# A minibinder against a bacterial PTS sorbitol transporter

The starting design was a 79-residue minibinder that laid a helix, the following loop and a four-stranded sheet against a protein from a bacterial PTS sorbitol transporter.

Target sequence: MIGDAPKPEEKATPPAVETATETPAAPAATAPAGDSPYRRVKIAHGARGWGGPLIIEPKPGKNLIYCVTGGGIHPVAQRIAELTGGQPFDGFRSKADFEQIAVAVIDCGGTARVGVYPMKGVLTVDIHATSPSGPLMKYIKETNFVSGVTVDNITLLDE

Starting binder: QSEEELVEALAENMSIDDIEEEEVPASELKKAIDKYMKKYKKGKIYFEYDSSDLYEYVILLGVDKNGKVNMPFFAVRKQ

Modelled complex:
């Protein structure tokens, strides 16, 4: 049980360790700085889609990539999570609060379901190529909804 | 109640827990719908059929006996 002690290799000295260039000090590899781990993405509609583009930037307490497509985490939701650092969450199998959702990912046509997340102020990505329809369509705006989305429609907005 | 009144009640009162995705076997779908229908005090049942890669959905929107607006999604897995 002894001998595998994880320890910082470097003291708080200058990162330029002149004594051993072949053992480069990993800069702060053991503890990330206090900066946000999240990044922004831009999500445009697909060729037959509608709305957007949306800017998605998770925040502490509002970081879920809330996937309700069924069958686990859809590749689009996975890609958003990978690029933003958001947490993939299978909303088909469990529930979170609307306030925790950075973006909802759905796969539905013009039904009441399409408008539910926009109505509650949740940015929404729809895999299905659709435009606003159904009983909740008045809540669906180009500023909160984007459809026909594939992984190719997701662009990391840099650092 | 009109569809417009149901939509306004959803906008005012719905929580994420009111979005109830429930996977049901095809053989149990009618019973699940009938059980939900018994909860209605009055009002309009909005039925919608939708489809995804994995599921066919029956979506209901109505007012239960306590006056709460609900939107269950019954999901039947495709073969």
């Amino acid at each position: 049980m002894i001998g595998d002690a994880p320890k910082p290799e470097e003291k708080a000295t200058p990162p330029a360790v002149e004594t051993a260039t072949e053992t480069p000090a990993a800069p702060a590899a053991t503890a990330p700085a206090g900066d946000s781990p999240y990044r922004r993405v831009k999500i445009a509609h697909g060729a037959r889609g509608w709305g957007g583009p949306l800017i998605i930037e998770p925040k502490p307490g509002k970081n879920l990539i809330y996937c309700v497509t069924g069958g686990g985490i859809h590749p689009v939701a996975q890609r958003i999570a990978e690029l933003t650092g958001g947490q993939p969450f299978d909303g088909f199998r469990s529930k979170a609060d609307f306030e925790q959702i950075a973006v909802a990912v759905i796969d539905c046509g013009g039904t009441a379901r399409v408008g539910v997340y926009p109505m509650k102020g949740v940015l929404t990505v729809d895999i299905h190529a659709t435009s606003p329809s159904g009983p909740l369509m008045k809540y669906i705006k180009e500023t909160n909804f984007v459809s026909g989305v594939t992984v190719d429609n997701i662009t990391l907005l840099d650092e | 109640q009109s569809e417009e009144e149901l939509v306004e009640a959803l906008a005012e009162n719905m929580s994420i827990d009111d979005i109830e995705e429930e996977e049901v076997p095809a053989s149990e779908l009618k019973k699940a719908i009938d059980k939900y229908m018994k909860k209605y005090k009055k009002g309009k049942i909005y039925f919608e059929y939708d489809s995804s890669d994995l599921y066919e959905y029956v979506i209901l929107l109505g007012v239960d006996k306590n006056g709460k607006v609900n939107m269950p999604f019954f999901a039947v897995r495709k073969q």

The binder's helix rested on target M119, K120, P135 and L136, and its loop reached toward target F98. The sheet covered target F92 and the stretch from D107 to V116. All structures and effects on binding described here were computed, not measured. Each mutant was made from the best design so far, called the parent, and compared with it.

## The helix and the following loop

The first mutant carried M14Q, in the binder's loop, where methionine lay against target V116 and made a backbone hydrogen bond to K120. Predicted binding was reduced. No reliable pose emerged, perhaps because a polar amide is a poor partner for valine.

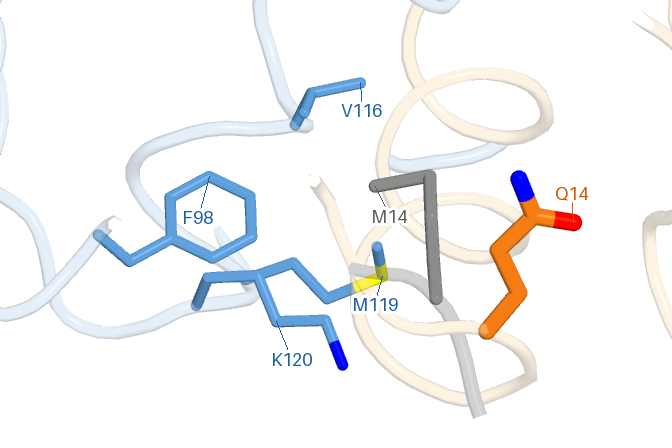
M14Q laid onto the parent's pose near target V116 and K120, with the old side chain gray, the new one orange and target residues blue. Each close-up shows one of several predicted models, with close polar atoms joined by dashes; the text follows the consensus of the predictions, so the two can differ.

E12R and Y46N were tried together. Binder E12 grazed target K120 from the helix, while Y46 rested on target P135 from the second strand. The pair ranked worse and could not be placed with confidence. Either charge repulsion or the loss of ring packing on proline could have been responsible.

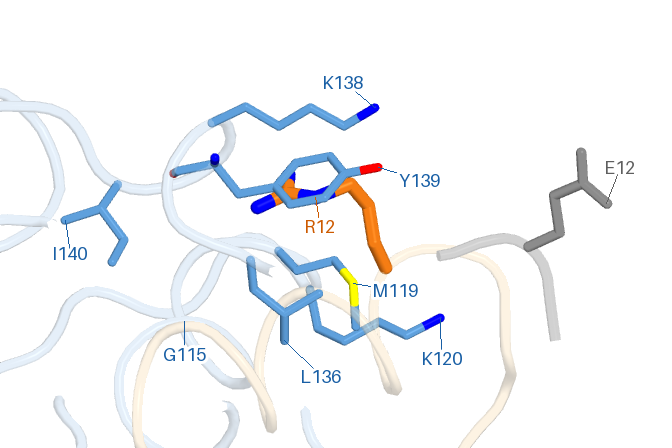
E12R laid onto the parent's pose, with target M119, K120, K138 and Y139.

V7I enlarged a helix residue that sat on target P135 and L136. Predicted affinity rose, and the replacement was kept. Isoleucine suits such nonpolar neighbours, but it touched them only lightly in this model, so the contacts did not explain the gain.

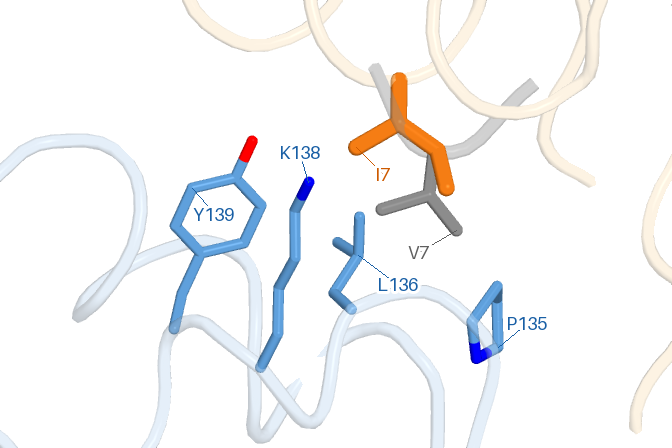
V7I beside target P135, L136, K138 and Y139.

M14F put an aromatic ring in place of the methionine on target V116. It was predicted to be harmful, and the binder's placement became uncertain. Since both residues are hydrophobic, shape or flexibility probably mattered here too.

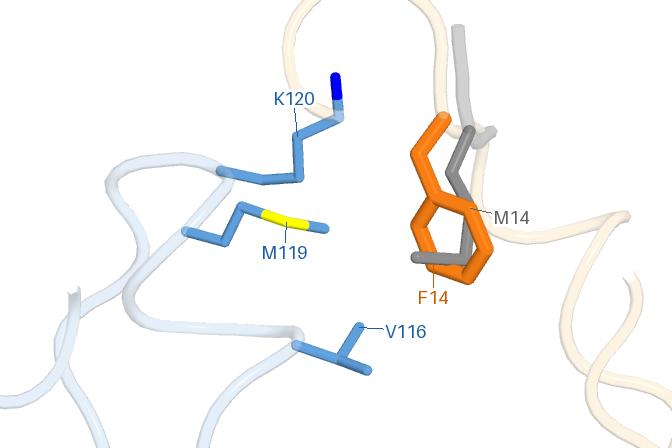
M14F with target V116, M119 and K120.

Further along the loop, I16F replaced a residue nestled among target Y66, K95, A96, D97 and F98. Predicted affinity fell. There was no dependable pose to inspect, but the ring may have been too large for the space isoleucine filled.

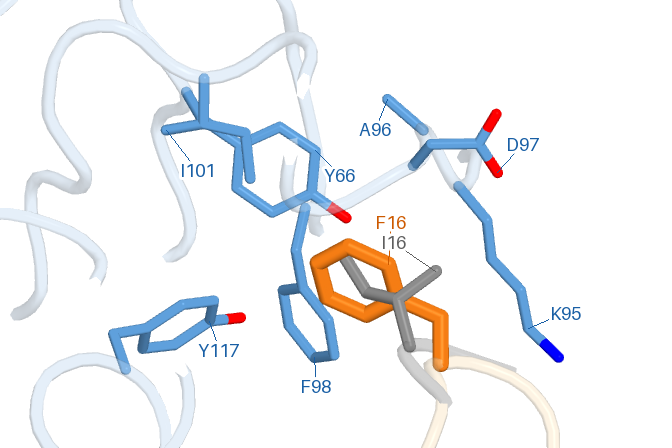
I16F among target Y66, K95, A96, D97 and F98.

## The acidic patch on the sheet

D50K reversed a charge on the second strand, where aspartate touched target C108 and G109 and hydrogen-bonded to the G109 backbone. The mutant ranked far worse and had no well-defined pose. A carboxylate can accept hydrogen bonds from backbone amides, a role the longer, positive lysine presumably could not fill.

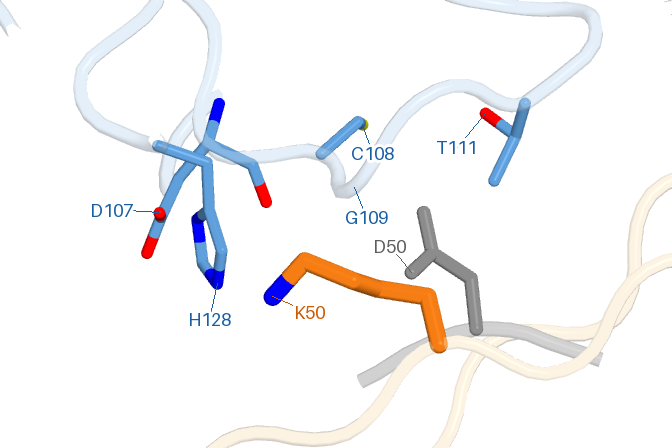
D50K laid onto the parent's pose, near target D107, C108, G109 and T111.

D53S altered a nearby loop residue with no steady target contact in the parent. Predicted binding was essentially unchanged. Serine made backbone and side-chain hydrogen bonds to target D107, which may only have replaced bonds to water. The parent was retained.

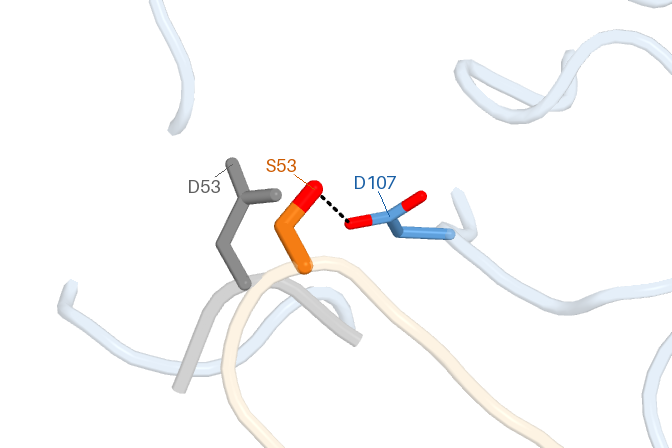
D53S next to target D107.

The next mutant combined D53N, at that same loosely engaged position, with I7A, which shortened the helix residue brushing target P135 and L136. Predicted affinity fell sharply, and no trustworthy pose remained. The tolerance of D53S suggested that lost bulk at position 7 was the cause, although neither replacement was tested alone.

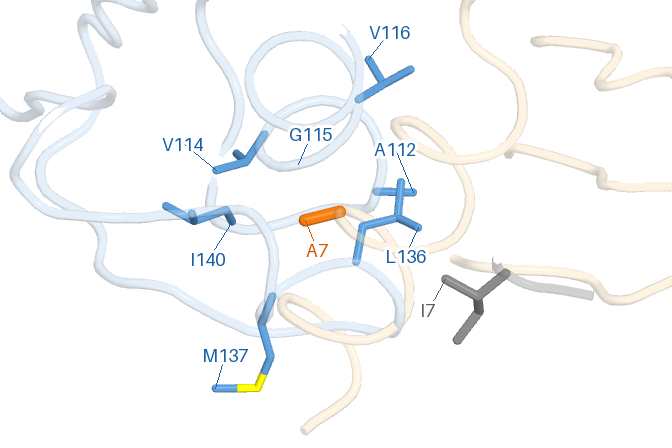
I7A laid onto the parent's pose, with target A112, V116 and L136.

E48N shortened and neutralized a strand residue that lightly touched target G110, T111 and A112. Predicted binding was reduced. Asparagine still lay against T111, so glutamate's reach or charge may have been what counted.

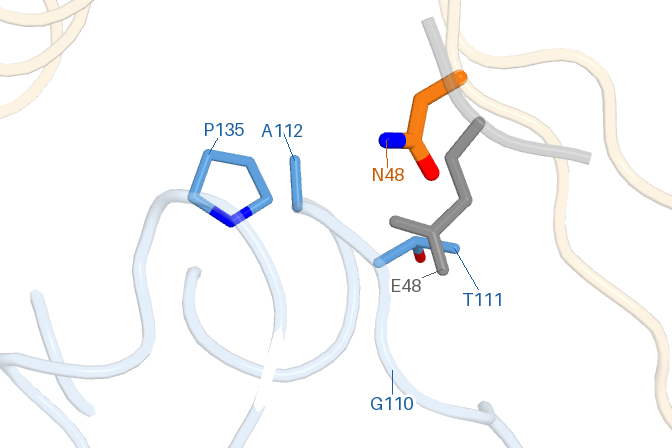
E48N near target G110, T111 and A112.

## The surface facing target R113 to K120

E12K and M14L came together. Binder E12 skimmed target K120, while M14 touched V116 and bonded to K120 through its backbone. Predicted binding improved, and both replacements entered the parent. K12 still only skimmed K120, and L14 kept the backbone bond without the V116 packing. Elsewhere, binder E48 settled on target A112 and binder I19 left target V116. Leucine may have suited the loop as an aliphatic residue of about methionine's size, but the credit could not be divided.

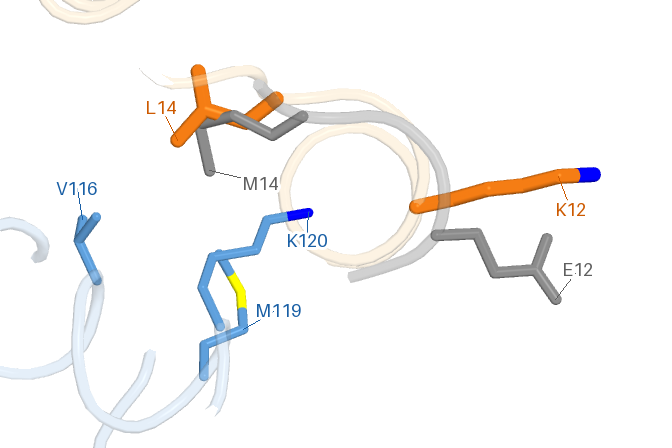
M14L and E12K with target V116, M119 and K120.

On the third strand, I59S exchanged an isoleucine resting on target T111 for a small polar residue. This was predicted to be helpful and was carried forward. Serine just reached target R113. On the helix, binder E4 gained contact with target P135, and binder E8 with target L136 and Y139, while binder I7 and E21 lost their packing on target L136 and R113, respectively. Less bulk beside polar target residues may have let the binder seat differently.

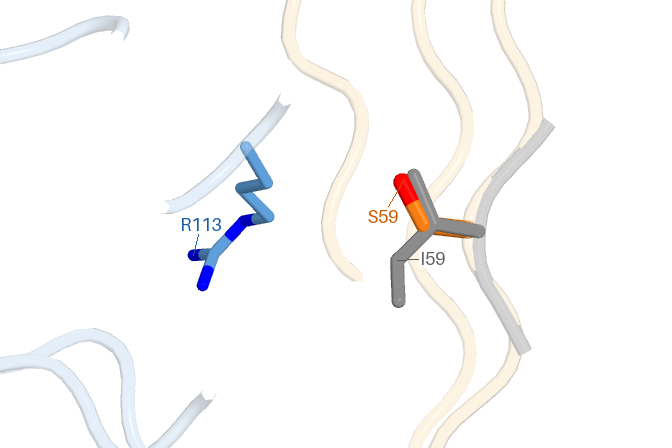
I59S near target R113, with the old binder laid onto the new pose.

## The sheet and its margins

E22K reversed the charge of a first-strand residue in glancing contact with target F92. The mutant ranked worse. Lysine found no steady partner, and the pose shifted. A few contacts formed elsewhere, but the recently gained ones of binder E4 and E8 disappeared, suggesting an indirect effect.

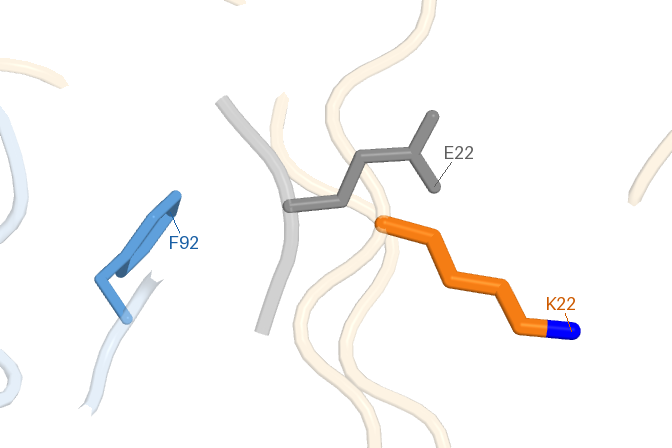
E22K beside target F92.

V24I enlarged a loop residue that had no lasting contact with the target. Predicted affinity fell. Isoleucine made none either, so the interface offered no explanation.

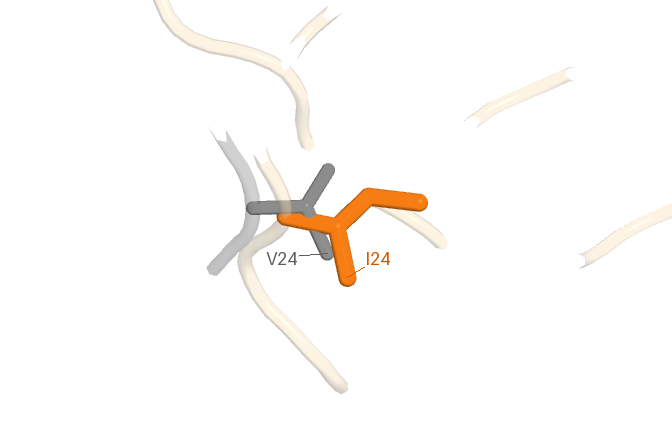
V24I, with no target residue close enough to draw.

I19S and Y55Q made two packing residues smaller and more polar. Binder I19 lay on target F98 and formed a backbone hydrogen bond to K95. Binder Y55 covered target G70 and G71, bonding to the G71 backbone. Predicted binding was greatly reduced. S19 kept the backbone bond but lost F98, and Q55 merely brushed target T69. The loss of packing at either site, or both, was the likely cause.

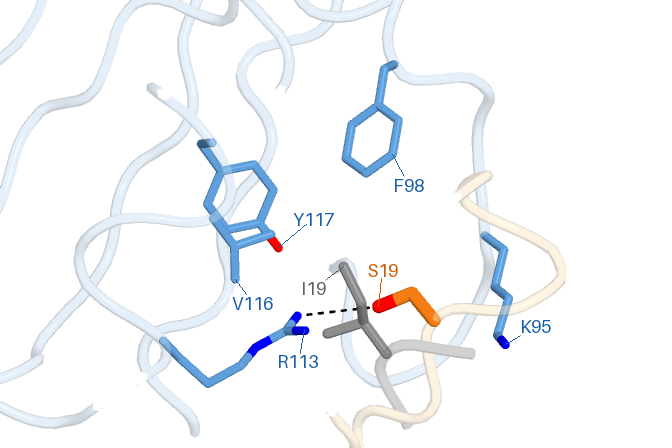
I19S with target K95, F98 and V116.

Y49L replaced a second-strand tyrosine without a steady target partner. It was predicted to be harmful. Leucine also stayed clear of the target, while helix contacts passed from binder E4 and E8 to I7 and L10. The tyrosine may have supported the binder's own fold, though these contacts could not show that.

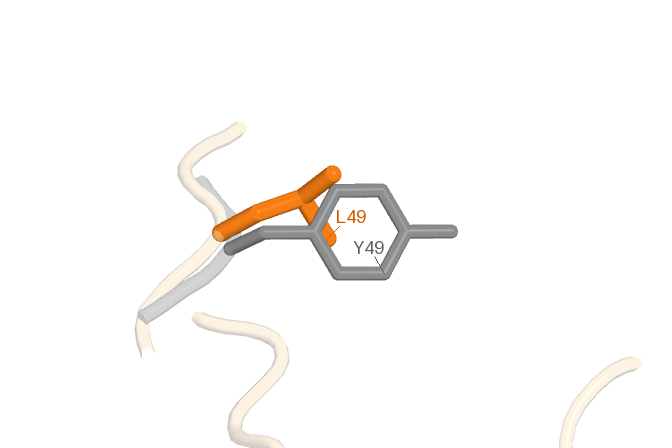
Y49L, with no target residue within drawing range.

A75K put a long, charged side chain on the fourth strand, where alanine touched target F92. The mutant ranked worse. Lysine nevertheless kept F92, packed against target T69, bonded to its backbone and formed a salt bridge with target D107. The cost of desolvating and ordering it may have outweighed these gains, and binder E8 also lost its salt bridge to target K138.

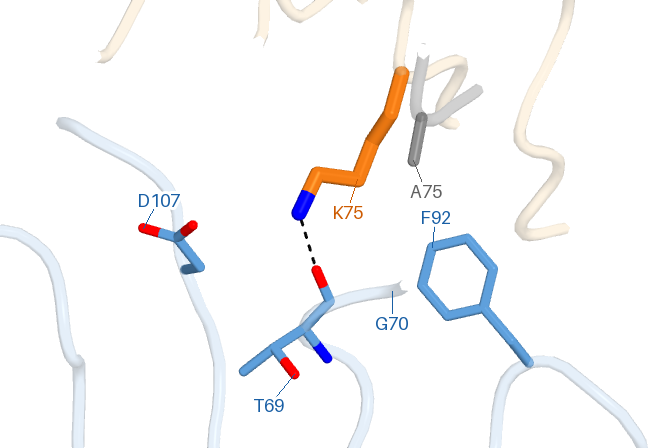
A75K among target T69, G70, F92 and D107.

P72S changed a proline in the same strand that made no stable target contact. Predicted affinity rose, and this mutant became the parent. Serine made no steady contact either, but the pose shifted. Binder I7, L10 and S52 came to rest on target L136, M119 and D107, respectively, as binder E4 and E8 lost contacts. Similar exchanges had accompanied poorer mutants, so a likelier reason was a more regular strand, since serine supplies the backbone NH that proline lacks.

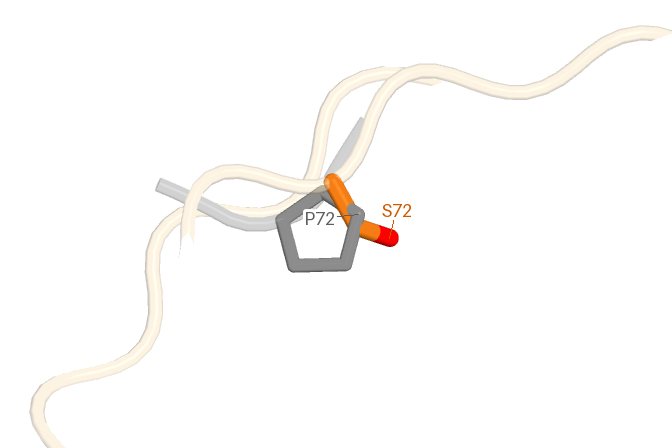
P72S, with no target residue near enough to show.

## The loops beside target D107 and K120

S52G removed the side chain of a loop residue lying against target D107. Predicted binding was reduced. Glycine only grazed target D107 and H128, although binder D53 gained a hydrogen bond to H128. Lost packing or a looser loop could have accounted for the decline.

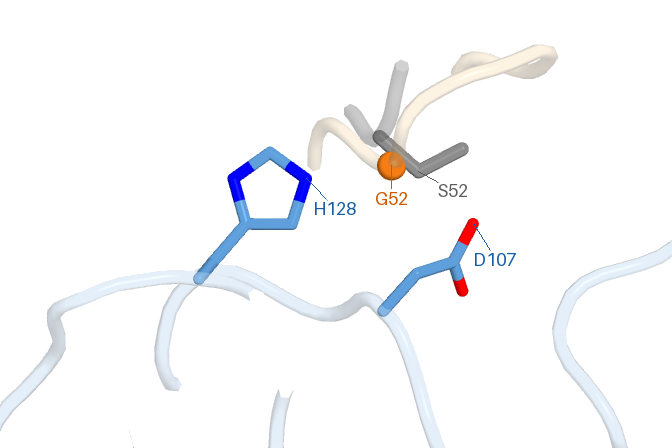
S52G near target D107 and H128.

L14V shortened the loop residue whose backbone bonded to target K120. Predicted affinity fell steeply. That bond survived, but binder L10 left target M119 and binder D53 lost its backbone bond to target D107, while new contacts formed along the sheet. Valine branches right beside the backbone and may have strained the loop. Together with the glutamine and phenylalanine mutants, this suggested a preference for a medium-sized aliphatic residue without that branch.

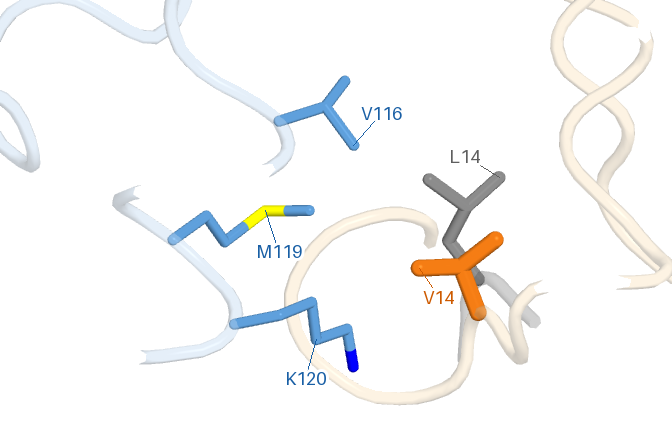
L14V with target V116, M119 and K120.

## What the target wants from a binder

The best design overall was the P72S mutant, which also carried V7I, E12K, M14L and I59S. It ranked far better than the starting design, and its interface was predicted with confidence.

Final binder: QSEEELIEALAKNLSIDDIEEEEVPASELKKAIDKYMKKYKKGKIYFEYDSSDLYEYVSLLGVDKNGKVNMSFFAVRKQ

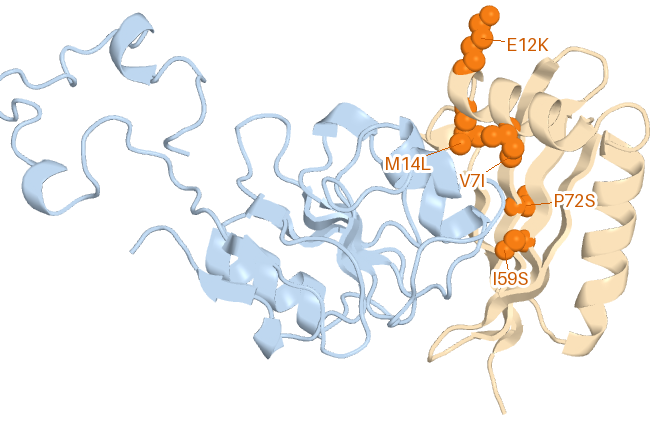
The whole final complex, with the target pale blue, the binder pale orange and side chains that differ from the start as orange spheres.

The predictions favored well-sized nonpolar side chains along the binder's helix, loop and first strand. Binder I7 lay on target P135, L136 and Y139, binder L10 and A11 on target M119, and binder I16 and I19 on target F98. Position 14, whose backbone bonded to target K120, did best with leucine (tested alongside E12K) or methionine.

Across the sheet, they favored keeping binder E48 and D50 as hydrogen-bond acceptors for target G109, T111 and A112, with binder S52 beside target D107 and a small polar residue at position 59. The binder's aromatic Y55, Y57 and F73 covered target F92, R113 and V116, and binder E21 paired with R113. Serine was preferred to proline at position 72, despite having no steady target contact.

The predictions disfavored glutamine, phenylalanine or valine at binder position 14, a ring at 16, asparagine at 48, glycine at 52, and lysine at 22, 50 or 75. Paired replacements that stripped packing from positions 7, 19, 46 or 55 also fared poorly, as did V24I and Y49L outside the contact surface. Extra hydrogen bonds or salt bridges did not by themselves ensure better predicted binding.